Client: My target is Ribonuclease H: MRKTKKYYAVRRGRHPGIYPTWDLAKAQIDGYSGAQYKSFQTKREASAYLYNEQAPITETEGSHTQRPEIIVFTDGGSRNHGNVAGGHVKSNDKAAWAYLIDAPTGQHVDSGGEYGVTNNRMEIMALVKALQWLSEHQLSHAGIGVVSDSRYVLNAITKHWIDGWKKRGWKRSGGELKNKELWQQLDELLHQFSNIQFGWTKGHATNKGNVFVDEKLNQTMDKM

My starting nanobody, numbered sequentially along its chain, is: EVQLVESGGGLVQPGGSLRLSCAASGFFFRINDMSWVRQAPGKGLEWVATISFIDGSTDYVDSVKGRFTISRDNAKKSLYLQMNSLRAEDTAVYYCAKLHLLYDEIDYRGQGTLVTVSS

Predicted starting complex, target first:
């Protein structure tokens, strides 16, 4: 049986609110005395439950993952002719990176452009720049969740491709590692972060941060 | 620092109208879903209305449909609630609320503005 999308309303828990998954909602209620929560098929119903304070039906299920307090959205893009295999990037082709850091103390955004480079390079750069900012602001030990749709970057981290490149002196089996200097910077940065999680974005219509960073990087390229 | 400052509340007769405003700062207003919630004396918080940033769509609790209109002005970083045909049961402190970018829950709310509907 295929499950439809659900919204989990936590009325009483560590952080009351509406959660998109059971695992996130359960993190708010596991071990919390007097937890109250319910799931719904629509966000509207979940909001009505949460704010109407009716006596609820309680559901419980075993799983807990600590919710990050800081969310980082990253994106990279290019306007070039080398987006297909075998193509090449021209020296005046535009590319840009952008990130948005959403933290309890406020939001921080940045973006930058580069000519003659690939979108994959910009995807790495977006993350490097975001992590540099967090490190410089004494946030490397905070709970951080990174939201990116780049399998190029996410696979390198989550499947430990970076570790393999390090062992081989920063080389691929067929030659030079593209973007080697950025991978080296990213590796060094990642060692400073003690509570960072990486994830693939959930979907275009519900990921407001990715909409923003996509708009930002395009604005950067428009001005180049 | 995220700040949400509500205004426009007051005393009004049944059947009357009020327009609530919320001035926002400290976050990128345009990319956040915004809500009005209210708290009647001795009651819990009640969701009133939400406006989505993606498509501008609005949703309302049934008790205010056809009477209340939520709107936003991204250039002024402001949220509004036009309340028409007010009833005694609309008496509450009204709060402007910013929803979280990822979790779609109340992230911050303001201090509130009191609306009293009384003959």
């Amino acid at each position: 049986m295929r499950k439809t999308k659900k919204y989990y309303a936590v009325r009483r828990g560590r952080h009351p609110g509406i959660y998109p998954t059971w695992d996130l909602a359960k993190a708010q209620i596991d071990g919390y005395s007097g937890a109250q929560y319910k799931s719904f098929q629509t966000k509207r119903e979940a909001s009505a439950y949460l704010y109407n304070e009716q006596a609820p039906i309680t559901e419980t299920e075993g799983s807990h993952t600590q919710r990050p307090e800081i969310i980082v959205f990253t994106d990279g893009g290019s306007r070039n002719h080398g987006n297909v295999a075998g193509g090449h990037v021209k020296s005046n082709d535009k590319a840009a990176w952008a990130y948005l850091i959403d933290a309890p103390t406020g939001q921080h955004v940045d973006s930058g452009g580069e000519y003659g480079v690939t979108n994959n390079r910009m995807e790495i750069m977006a993350l490097v720049k975001a992590l540099q900012w967090l490190s410089e602001h004494q946030l490397s030990h905070a709970g951080i969740g990174v939201v990116s749709d780049s399998r190029y970057v996410l696979n390198a981290i989550t499947k430990h491709w970076i570790d393999g490149w390090k062992k081989r002196g920063w080389k691929r089996s067929g030659g030079e590692l593209k973007n080697k200097e950025l991978w080296q910077q990213l590796d060094e940065l990642l060692h400073q972060f003690s509570n960072i999680q990486f994830g693939w974005t959930k979907g275009h219509a519900t990921n407001k941060g990715n909409v923003f960073v996509d708009e930002k990087l395009n604005q950067t390229m428009d001005k180049m | 620092e995220v700040q949400l400052v509500e205004s426009g509340g007051g005393l009004v007769q049944p059947g009357g109208s009020l327009r609530l405003s919320c001035a926002a700062s400290g976050f990128f207003f345009r990319i956040n879903d915004m809500s009005w919630v209210r708290q009647a004396p001795g009651k819990g918080l009640e969701w009133v209305a939400t406006i989505s940033f993606i498509d501008g769509s609005t949703d309302y609790v049934d008790s205010v449909k056809g009477r209340f209109t939520i709107s936003r002005d991204n250039a002024k970083k402001s949220l509004y609630l036009q309340m028409n045909s007010l009833r005694a049961e609309d008496t509450a402190v009204y709060y402007c609320a910013k929803l979280h970018l990822l979790y779609d829950e109340i992230d911050y709310r303001g201090q509130g503005t009191l609306v009293t509907v009384s003959s």

Consultant: Every structure and binding outcome here is a computed prediction, not a measurement.

Client: I need a binder at least as good as the starting design. Does L101→Q clear that bar?

Consultant: No, it is predicted to fall short. Binder L101, in CDR3, rests against target F73, D102 and K208. With glutamine, the model finds no reliable binding arrangement. A polar amide probably suits the ring of F73 less well than leucine does.

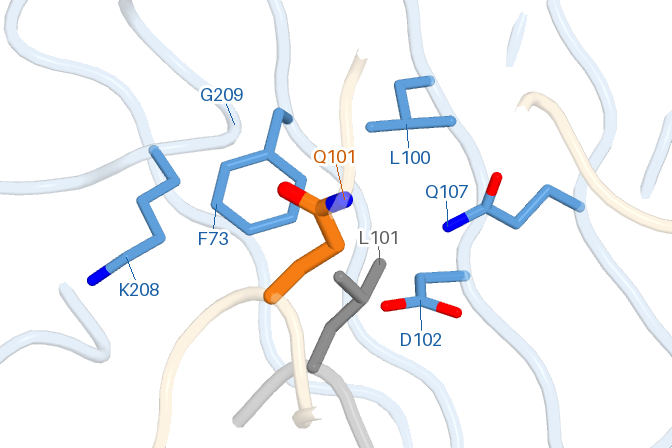
L101→Q near target F73, D102 and K208, with the old side chain gray, the new one orange and target residues blue. In every panel, a dashed line is a polar contact in that particular model; only those that persist from model to model count as bonds in the text.

Client: Should L101→P be considered a gain-of-binding edit?

Consultant: No, it loses predicted binding, and its placement is uncertain. Proline lacks leucine's reach toward target F73 and restricts the backbone, so it may cost both packing and loop shape.

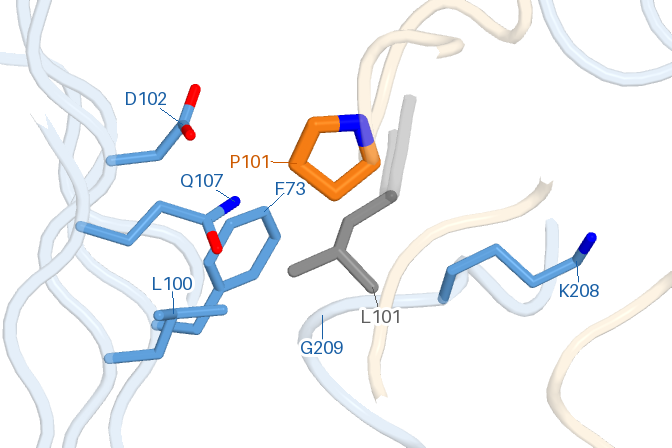
L101→P with target F73, D102 and K208.

Client: Would you expect L102→R to help this binder engage the target?

Consultant: No, it should hinder engagement. Binder L102, also in CDR3, lies against target I71. Arginine's contacts can't be trusted, but a charge plausibly fits poorly beside that hydrophobic side chain.

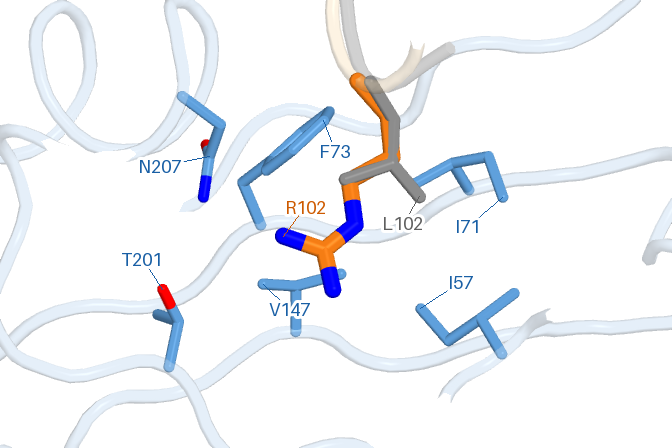
L102→R with target I71, F73 and V147.

Client: I only have budget for candidates that improve binding. Does Y103→G qualify?

Consultant: It doesn't; predicted binding drops sharply. In CDR3, Y103 leans on target R67. Glycine removes the ring and loosens the backbone, either of which could explain why no convincing complex emerges.

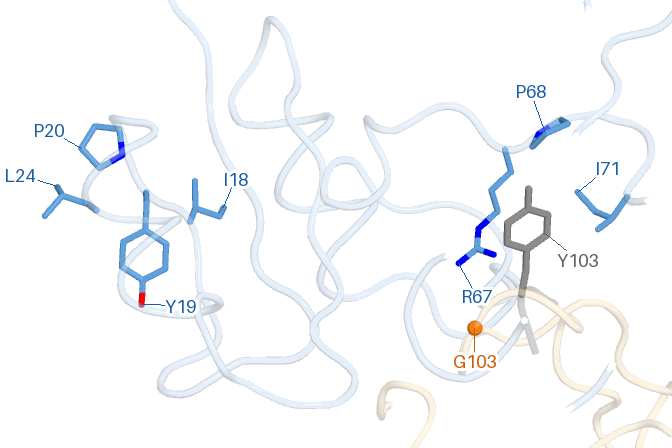
Y103→G with target R67, P68 and I71.

Client: Does E105→F strengthen or weaken the complex?

Consultant: It weakens it in the model. E105 in CDR3 forms a salt bridge with target R67. Phenylalanine has no charge to offer, a likely reason this candidate finds no dependable fit.

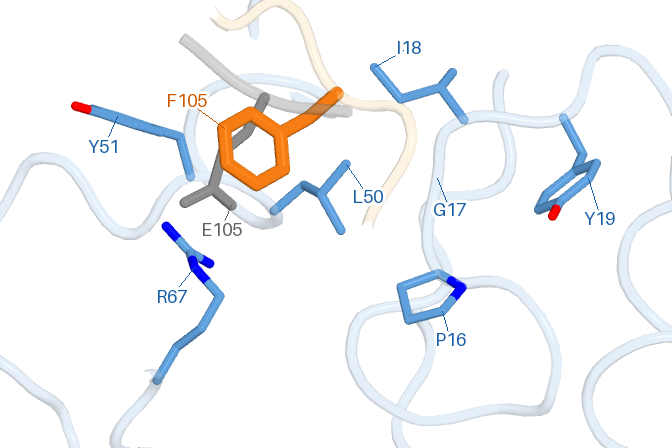
E105→F with target Y19, Y51 and R67.

Client: Would Y103→I be a gain or a loss for binding?

Consultant: A large predicted loss, with no clear placement. Isoleucine keeps hydrophobic bulk, yet fares badly, like glycine. That suggests the site beside target R67 favors tyrosine's flat ring, its hydroxyl, or both.

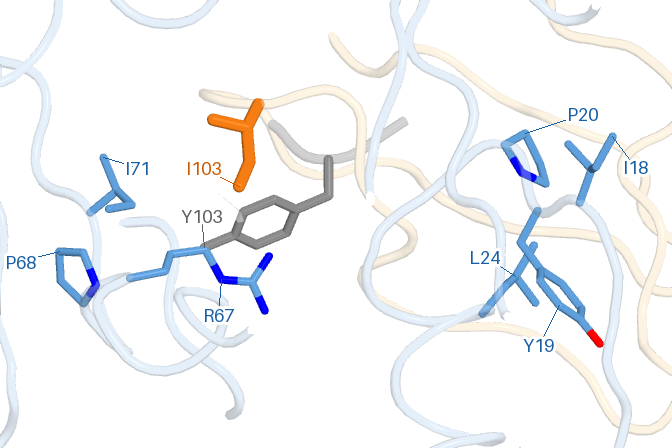
Y103→I with target R67, P68 and I71.

Client: Does H100→Y at least match the best design so far?

Consultant: No, it is predicted to fall far short. Binder H100, in CDR3, only grazes target R67, I71 and D102, and the tyrosine candidate can't be placed reliably. Such faint contacts don't explain so large a loss.

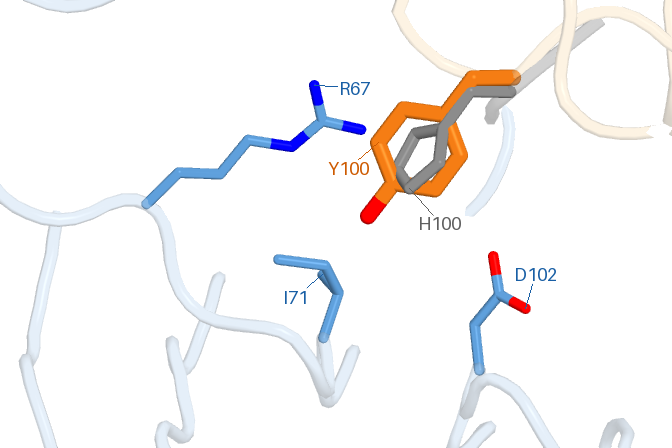
H100→Y, laid onto the earlier design's pose, with target R67, I71 and D102.

Client: Should D33→S count as a gain-of-binding edit?

Consultant: No, predicted binding is about the same. D33 in CDR1 lies against target K208 and forms a salt bridge with it. Serine only brushes that lysine, and the binder shifts. The bridge seems dispensable here, but with no gain, D33 stays.

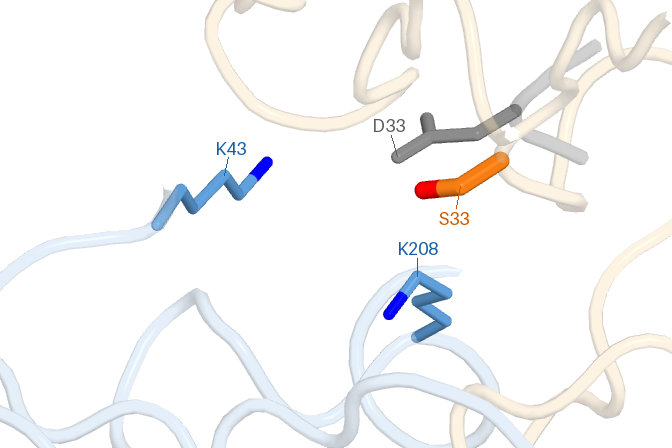
D33→S with target K43 and K208.

Client: Would you expect E105→W to help engagement?

Consultant: No, it should hinder it. Tryptophan gives up the salt bridge to target R67 with no credible contacts in exchange. Both aromatic replacements lose, which points to a need for the charge, though their bulk could also matter.

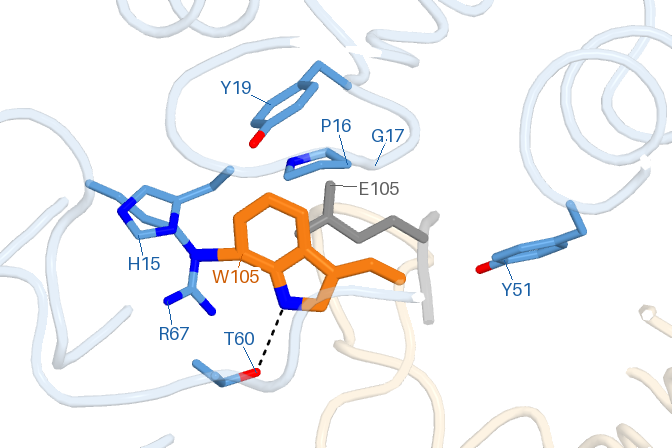
E105→W with target Y19, Y51 and R67.

Client: Does L101→N earn a place in my budget?

Consultant: It doesn't; predicted binding falls steeply, and the binder's position is unresolved. Asparagine is close to leucine in size but polar. Together with glutamine and proline, it suggests that the patch around target F73 wants a nonpolar side chain with leucine's reach.

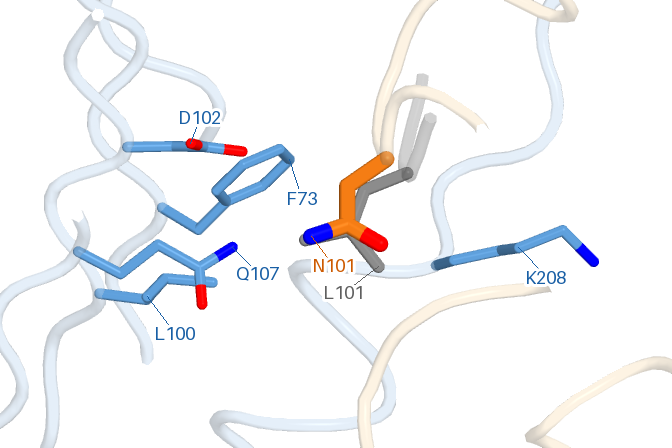
L101→N with target F73, L100 and K208.

Client: Does F28→I strengthen or weaken the complex?

Consultant: It strengthens the modelled complex and becomes the best design so far. F28 in CDR1 touches target L100, Q107, V109 and F212, with a backbone hydrogen bond to Q107. Isoleucine keeps that bond but packs only against Q107. The binder shifts, and its N32 gains a hydrogen bond to the same glutamine. The smaller side chain may let the loop seat better despite the lost packing.

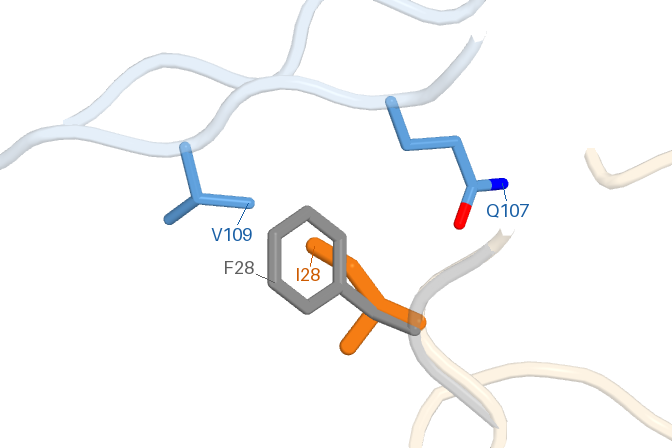
F28→I, with the old binder laid onto the new pose, beside target Q107 and V109.

Client: With I28 carried forward, would Y103→G be a gain or a loss?

Consultant: Again a large predicted loss. Here binder Y103 both rests on target R67 and hydrogen-bonds to target W200. Glycine has no side chain for either job, and no trustworthy arrangement appears.

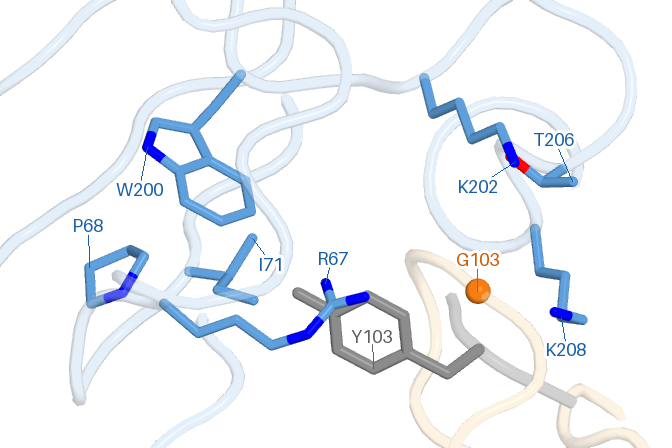
Y103→G with target R67, P68 and W200.

Client: Is F27→M at least as good as the best design so far?

Consultant: Yes, it roughly matches it in predicted binding. Either residue at this CDR1 position only skims target Q107. As the binder shifts, its I54 gains contact with target K208 while its L101 loses it, perhaps an even trade. F27 stays.

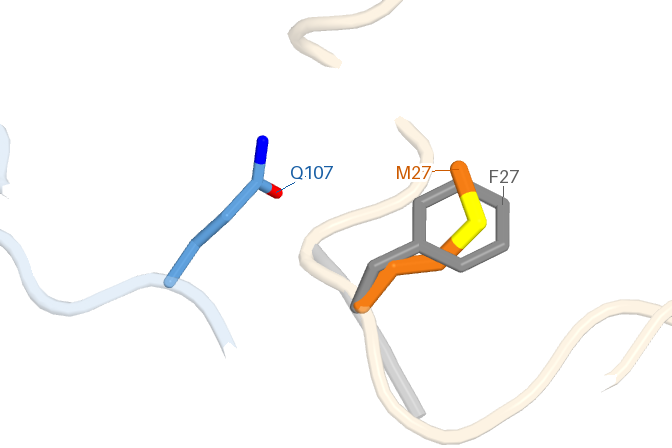
F27→M with target Q107.

Client: Should L102→Y be considered a gain-of-binding edit?

Consultant: Yes, it gains predicted binding and is carried forward with I28. Binder L102 at this stage contacts target I71, F73, V147 and N207. Tyrosine keeps I71, F73 and V147, trades N207 for W200 and A205, and hydrogen-bonds to the target backbone at W200 and K202. Unlike arginine, it seems to satisfy the hydrophobic patch while reaching polar groups beyond it.

The binder also moves: its I54 meets target K208, its L101 meets target G209, and its Y103 hydrogen-bonds to the backbone of target P68, while its I31 leaves target L100.

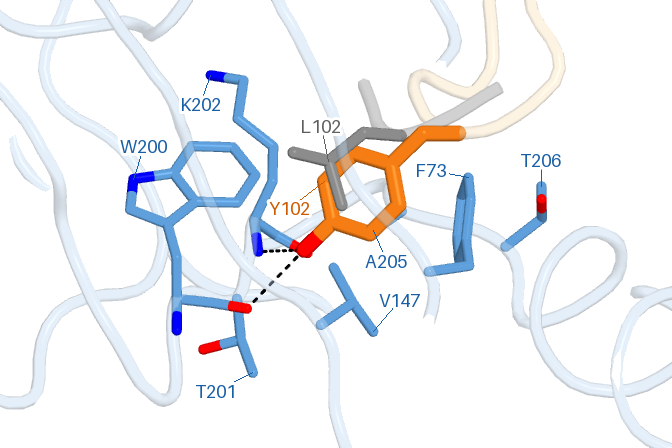
L102→Y with target F73, V147, W200 and K202.

Client: Would you expect S52→R to help the binder engage?

Consultant: Yes, it should help, and it joins the best design so far. S52 in CDR2 scarcely reaches target K208, and arginine has no consistent target contact, so the benefit looks indirect. The binder repositions, bringing its F53 against target V211 and its I106 against target Y51. Its D104 also recovers the salt bridge to target K208 seen in the starting design.

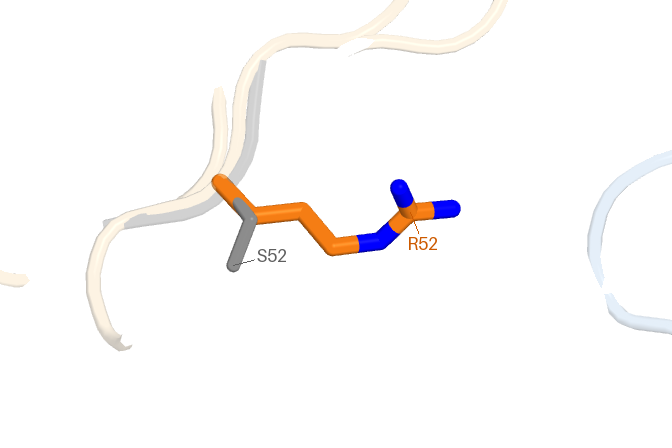
S52→R, with the old binder laid onto the new pose and no target residue close enough to draw.

Client: Does H100→D qualify for my budget?

Consultant: It doesn't; predicted binding goes far down. Binder H100 makes only glancing contact with target I71 and D102, and the aspartate candidate has no reliable placement. Target D102 might repel it, but uncharged tyrosine also loses badly, so histidine may instead support the shape of CDR3.

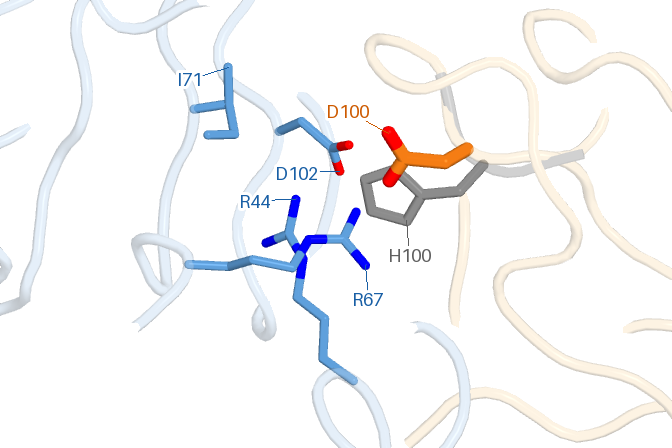
H100→D with target R67, I71 and D102.

Client: Which design is best overall?

Consultant: The one carrying F28→I/S52→R/L102→Y. It is predicted to bind far better than the start, with moderate confidence in its interface. Its sequence is: EVQLVESGGGLVQPGGSLRLSCAASGFIFRINDMSWVRQAPGKGLEWVATIRFIDGSTDYVDSVKGRFTISRDNAKKSLYLQMNSLRAEDTAVYYCAKLHLYYDEIDYRGQGTLVTVSS

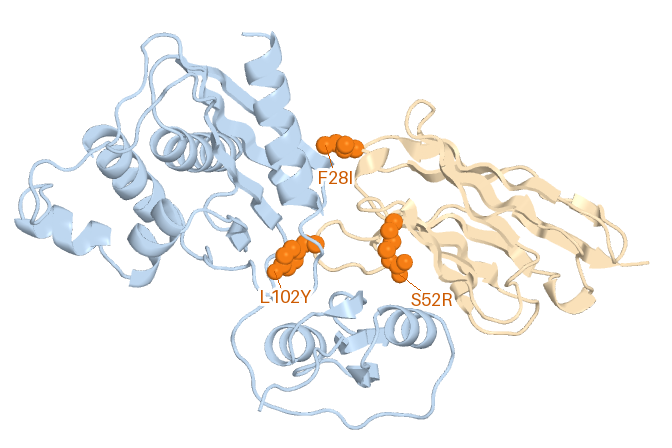
The whole final complex, with the target pale blue, the binder pale orange and side chains that differ from the start as orange spheres.

Client: What does this target want from a binder?

Consultant: The predictions favor a CDR3 that covers the hydrophobic patch around target I71, F73 and V147. That means leucine at binder position 101 and tyrosine at 102, which also hydrogen-bonds to target W200. Target R67 is best served by the ring of binder Y103 and the negative charge of binder E105.

Around that core, target K208 pairs with binder D33 and D104, though D33 looks replaceable in the starting design. The binder's hydrophobic F53 and I54 cover target K208 and V211. In CDR1, isoleucine is favored over phenylalanine at 28, beside target Q107, while binder I31 rests on target F212 and binder R30 pairs with target E215. Arginine is favored at binder position 52, apparently for how the binder sits.

The predictions argue against polar residues or proline at binder position 101, arginine at 102, losing the tyrosine at 103, and aromatics at 105. They also favor keeping binder H100, however little of the target it touches.